# Tuning a nanobody against TsaE

Our target is TsaE from Flavobacteriaceae, the ATPase subunit of the tRNA threonylcarbamoyltransferase complex.

Here is the target sequence: MNIIYNIEDLDDIAKLLVSQAKSNLILFHGDMGVGKTTLIKAILKHLGCNADSKSPTFSIVEEYNCQAGSLVYHMDCYRLENEEEAYEMGLYEYFDEEHLTLIEWPSRISAMLPDSGLNVYLEFVDPDTRKISLK

The site lies at its N-terminus. A strand offers M1, I3, I4 and Y5, and the following helical stretch mixes acidic residues (E8, D9, D11, D12) with I13, K15, L16, S19 and Q20.

Our binder is a nanobody, numbered sequentially along its chain, and it starts as: QVQLVESGGGLVQAGGSLRLSCAASGSIFELHLMGWYRQAPGKQRELVAAIFRSGKTVYADSVKGRFTLSRDNAKNTVYLQMNSLKPEDTAVYYCNVINLGGYWGQGTQVTVSS

Every structure and outcome we will see is computed, and none has been tested at the bench. We compare each mutant with the parent, meaning the best design so far.

## 1. F52H, S54N and I98V

We begin with three edits. In the binder's CDR2, F52 rests against the target's D9, D12 and I13, and S54 hydrogen-bonds to D9. In CDR3, I98 touches the target's L16.

This mutant's predicted affinity is far lower than the parent's. No reliable pose emerges, so we can neither inspect contacts nor blame a single edit. We keep the starting design.

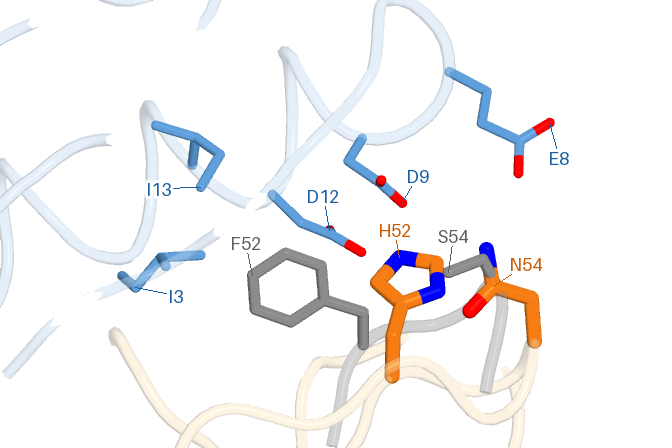
F52H and S54N laid onto the parent's pose near target D9, D12 and I13, with old side chains gray, new ones orange and target residues blue. These views use one predicted model apiece and draw its polar contacts as dashes; a bond that most other predictions lack is treated as absent in the text.

## 2. I98D

Now I98D puts a negative charge where the binder touches the target's L16.

Relative to the parent, it makes an equivalent binder in the prediction. D98 gives up L16 for a salt bridge with the target's K15, while the binder's Y37, N99 and L100 pick up contacts at the target's S19 and V18. The gains and the loss may simply cancel. The parent stays.

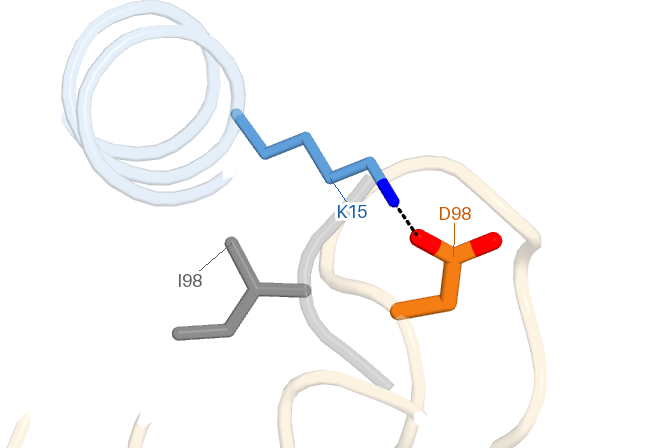
I98D beside target K15, with the old binder laid onto the new pose.

## 3. K56R

The binder's K56, in CDR2, hydrogen-bonds to the backbone of the target's I4 and forms a salt bridge with D9. K56R keeps the charge and enlarges the group carrying it.

Here is the call: predicted binding is down. Yet R56 keeps both polar interactions and now lies against I4 and Y5. The contacts don't explain the loss, and we keep lysine.

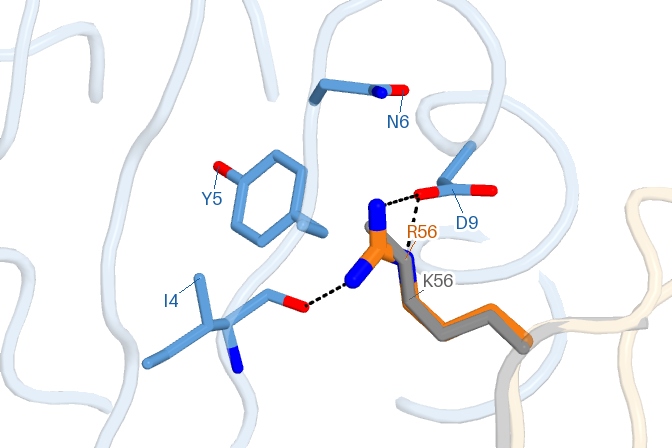
K56R with target I4, Y5, N6 and D9.

## 4. L33F

In the binder's CDR1, L33 sits against the target's D12, K15 and L16. L33F swaps a branched side chain for an aromatic ring.

The computed effect on binding is unfavorable. F33 touches the same three residues, so the extra bulk finds no new partner and perhaps fits the helix less comfortably. Leucine stays.

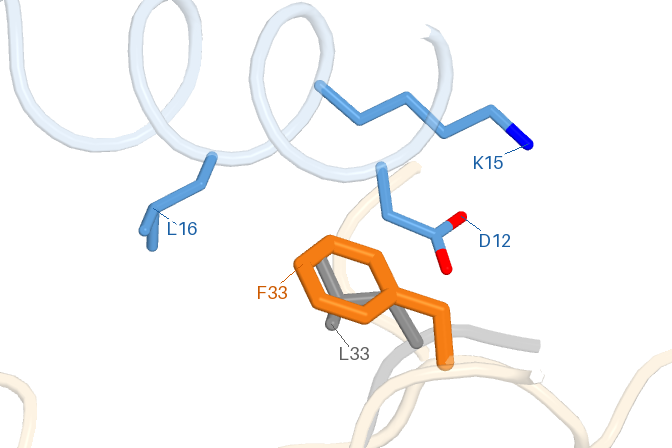
L33F against target D12, K15 and L16.

## 5. N99S

The binder's N99, in CDR3, hydrogen-bonds to the target's H46 and to the backbone of its K15. N99S shortens this polar side chain.

For modelled binding, the edit is beneficial, even though S99 makes no lasting contact with the target. The contacts alone don't account for this. Possibly those hydrogen bonds did not repay the cost of shedding water or holding the loop in place. This mutant becomes the parent.

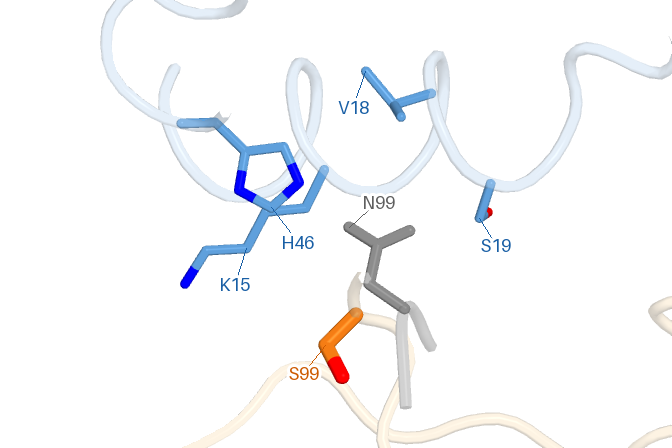
N99S near target K15, V18, S19 and H46.

## 6. V58I

V58, in the binder's CDR2, touches I3 on the target's strand. V58I adds one carbon.

This mutant is predicted to be less able to bind. I58 reaches the target's L16 as well as I3, but the binder's K56 no longer rests against D9. That suggests a small local shift, though not necessarily the cause of the loss. We carry only N99S forward.

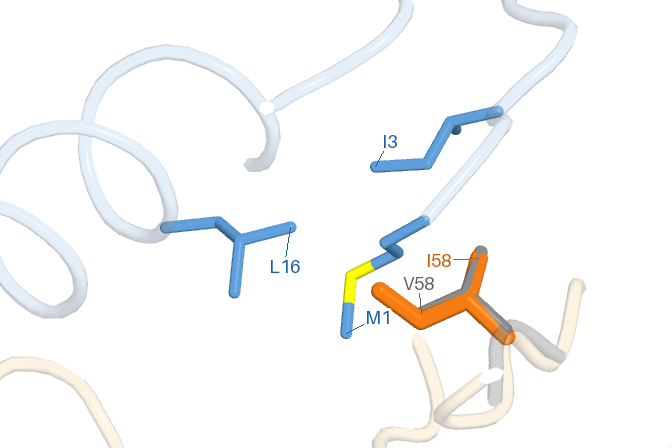
V58I with target M1, I3 and L16.

## 7. I28P, V58I and G101E

Here V58I, at the contact with the target's I3, comes with I28P in CDR1 and G101E in CDR3. Neither I28 nor G101 of the binder has a steady partner on the target.

Predicted affinity is higher than the parent's. P28 still makes no steady contact, I58 touches I3, and E101 only grazes the target's S19. The binder's L33 loses its contact with K15, and F52 loses one with L16.

Nothing there explains the gain. Proline and the removal of a glycine can both stiffen loops, which might help, but we cannot assign credit from this mutant. All three edits enter the parent.

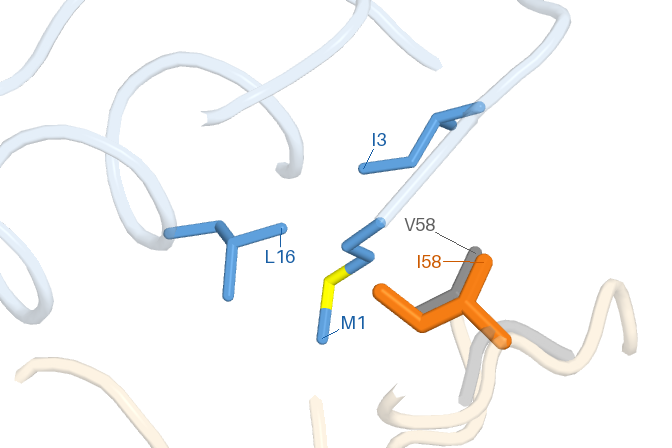
V58I with target M1, I3 and L16.

## 8. I58V

I58V restores valine at the binder's contact with the target's I3, leaving P28 and E101 in place.

The prediction is an equivalent binder. V58 still touches I3, and the binder's L33 and F52 regain the target's K15 and L16, respectively. So the previous gain probably comes from I28P, G101E or both, and isoleucine has no consistent advantage over valine. The parent keeps I58.

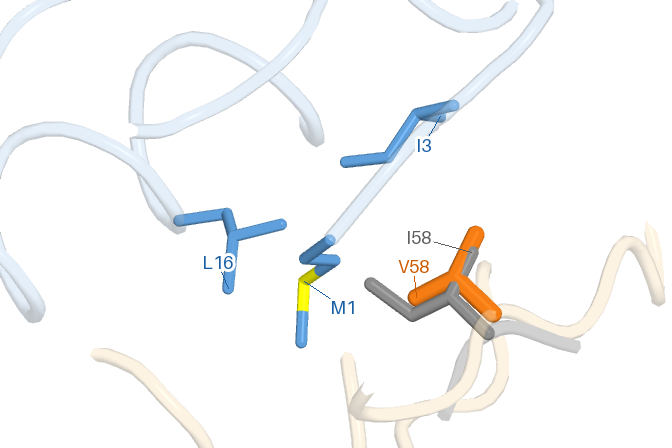
I58V with target M1, I3 and L16.

## 9. K56L

K56L removes the binder's charged amine, which bonds to the target's I4 backbone and pairs with D9.

The call this time is that predicted binding is up. L56 gives up both interactions and settles against the target's Y5. Arginine also reached Y5 and fared worse, so that contact is not the whole story. A compact, uncharged side chain may suit this spot because it can cover the ring without pulling a charge out of water. L56 joins the parent.

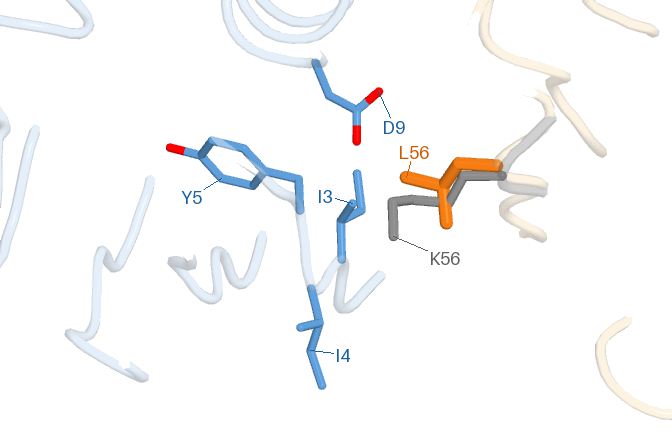
K56L with target I3, I4, Y5 and D9.

## 10. F52S, S54L and I98Y

These edits take away the binder's F52 ring from the target's D9, D12 and I13, replace the S54 that touches E8 and bonds to D9, and enlarge I98 beside L16.

The computed effect is strongly unfavorable. S52 hydrogen-bonds to D9 and touches D12 but no longer reaches I13. L54 lies against E8 and D9, and Y98 spreads over K15, L16 and S19. Despite some new contacts elsewhere, the binder's R53 loses its salt bridge with D12.

Losing the ring is a plausible cause, but the edits are not separated here. We take none forward.

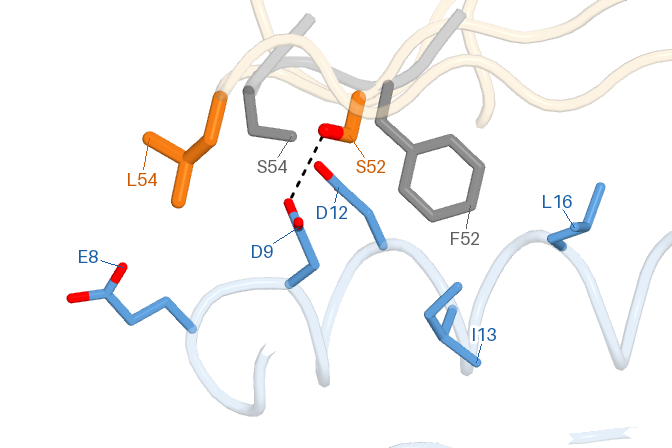
F52S and S54L with target E8, D9, D12, I13 and L16.

## 11. R53T

R53, in the binder's CDR2, holds the target's D12 through a salt bridge and a backbone hydrogen bond, while sitting near the like charge of K15. R53T makes it small and neutral.

For predicted binding, the edit is inconsequential. T53 keeps the backbone bond and makes another hydrogen bond to D12. That bond, plus relief from K15, may offset the lost salt bridge. The parent retains arginine.

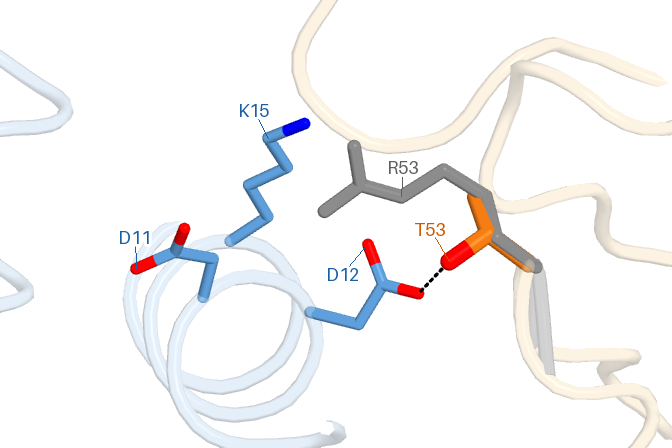
R53T with target D11, D12 and K15.

## 12. S54R

The binder's S54 touches the target's E8 and hydrogen-bonds to D9. S54R offers those two acids a positive charge.

This mutant is expected to be about as able to bind as the parent. R54 forms salt bridges with both, but such pairs are probably worth little where water competes for them. Serine stays.

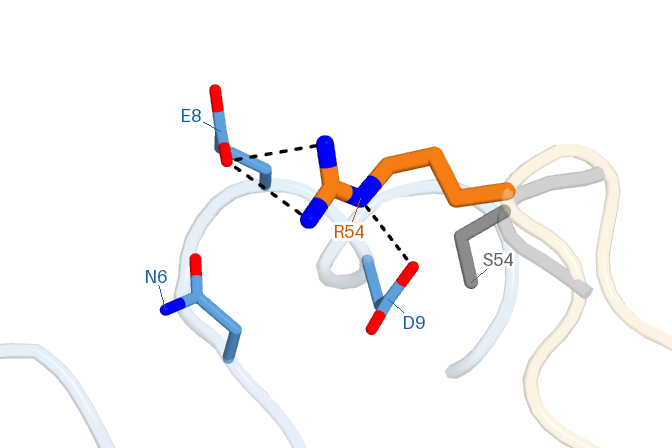
S54R with target N6, E8 and D9.

## 13. S54T

S54T adds a methyl group to the same binder residue, beside the target's E8 and D9.

Predicted affinity is similar to the parent's. T54 reproduces the E8 contact and the D9 hydrogen bond, so this position seems to have room for different polar side chains. The parent is unchanged.

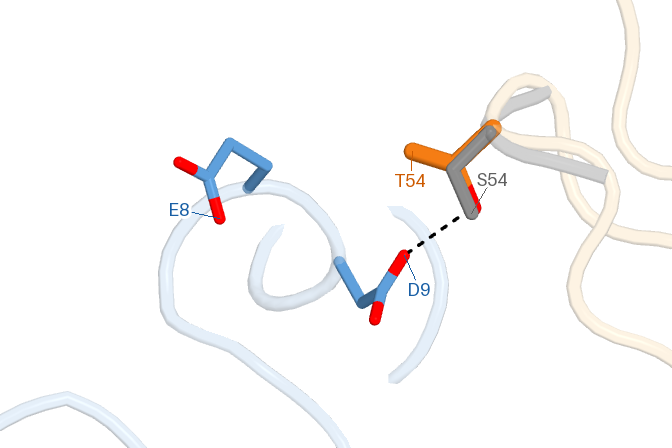
S54T with target E8 and D9.

## 14. F52W

F52W enlarges the binder's ring that lies on the target's D9, D12 and I13.

Relative to the parent, it makes a much poorer binder in the prediction, and no dependable pose is found. This time position 52 changes alone. Tryptophan may be too large for the space along the helix, though without a pose that remains an inference. We keep phenylalanine.

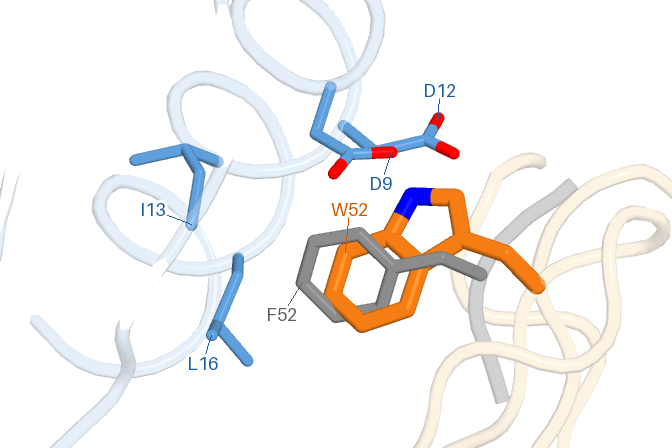
F52W laid onto the parent's pose near target D9, D12, I13 and L16.

## 15. L33D

The binder's L33 now touches the target's D12 and L16. L33D puts an acid in its place.

Here the call is that predicted binding is down. D33 forms a salt bridge with the target's K15, but sits near the like charge of D12 and abandons L16. CDR2 also shifts: it gains some contacts, but F52 loses D9 and I13, and R53 loses its backbone bond to D12. One ion pair apparently cannot replace leucine's fit, so L33 stays.

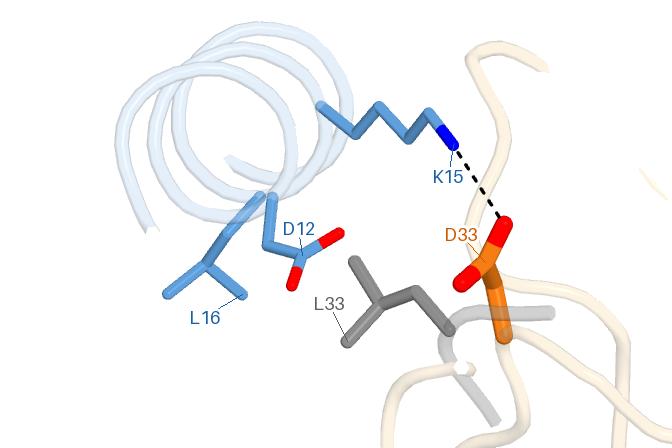
L33D with target D12, K15 and L16.

## 16. S54G, I58N and L100I

In this parent, the binder's S54 contacts the target's E8 and D9, I58 touches I3 and L16, and L100 in CDR3 has no steady partner. The edits remove the first side chain, make the second polar and rebranch the third.

The computed effect is strongly unfavorable, with no trustworthy pose. An amide facing two hydrophobic residues makes I58N a reasonable suspect, but we cannot separate it from the others. The parent stands.

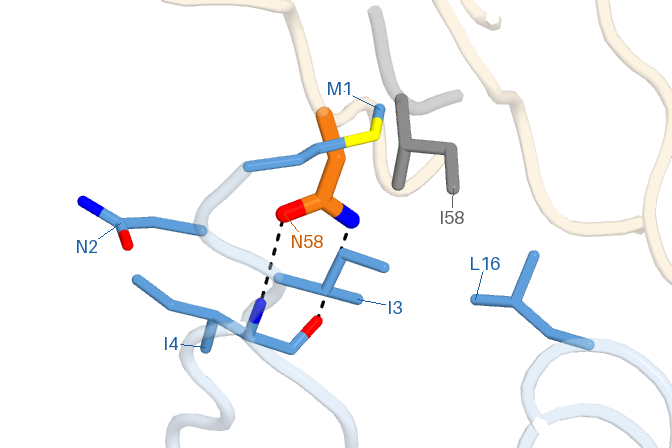
I58N near target M1, N2, I3, I4 and L16.

## 17. L33N

L33N puts a neutral amide of roughly leucine's size at the binder's contact with the target's D12 and L16.

For predicted binding, it is very harmful, and the complex has no reliable pose. Alongside aspartate and phenylalanine, this suggests that the position needs both leucine's nonpolar surface and its shape. We keep L33.

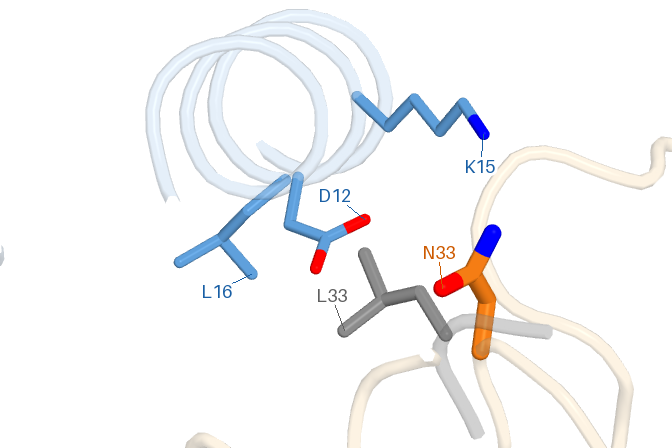
L33N near target D12, K15 and L16.

## What this target wants

The best design is mutant 9, carrying I28P, K56L, V58I, N99S and G101E. It is predicted to bind far better than the starting nanobody, with a confidently modelled interface.

Its sequence is: QVQLVESGGGLVQAGGSLRLSCAASGSPFELHLMGWYRQAPGKQRELVAAIFRSGLTIYADSVKGRFTLSRDNAKNTVYLQMNSLKPEDTAVYYCNVISLEGYWGQGTQVTVSS

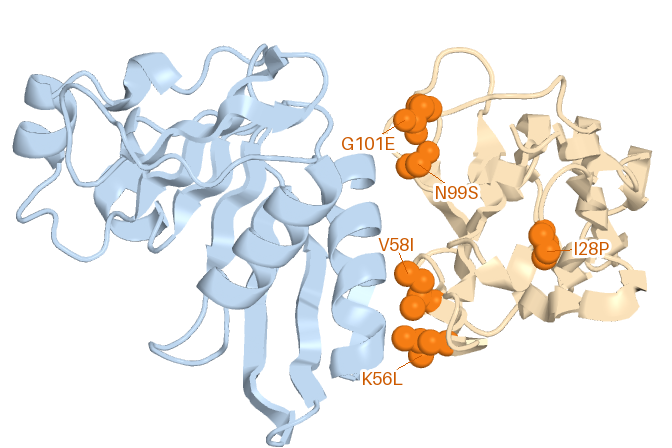
The final complex, with the target pale blue, the binder pale orange and side chains that differ from the start as orange spheres.

The predictions favor a closely fitted nonpolar core on the binder: leucine at 33 against the target's D12 and L16, and phenylalanine at 52 across D9, D12 and I13. Along the target's strand, they favor leucine at binder position 56 against Y5, and isoleucine or valine at 58 against I3. In the framework, the binder's L47 touches the target's Q20 and D61 bonds to the M1 backbone, though neither is varied here.

Around that core, there is more freedom. The binder accepts arginine or threonine at 53, facing the target's D12, and serine, threonine or arginine at 54, facing E8 and D9. Position 98 takes isoleucine or aspartate. Serine is favored over asparagine at 99, and P28 and E101 are supported only as a pair.

The predictions argue against larger rings at 33 or 52, polar side chains at 33 and a positive charge at 56. And although this site is rich in charges, no edit that adds a salt bridge improves predicted binding.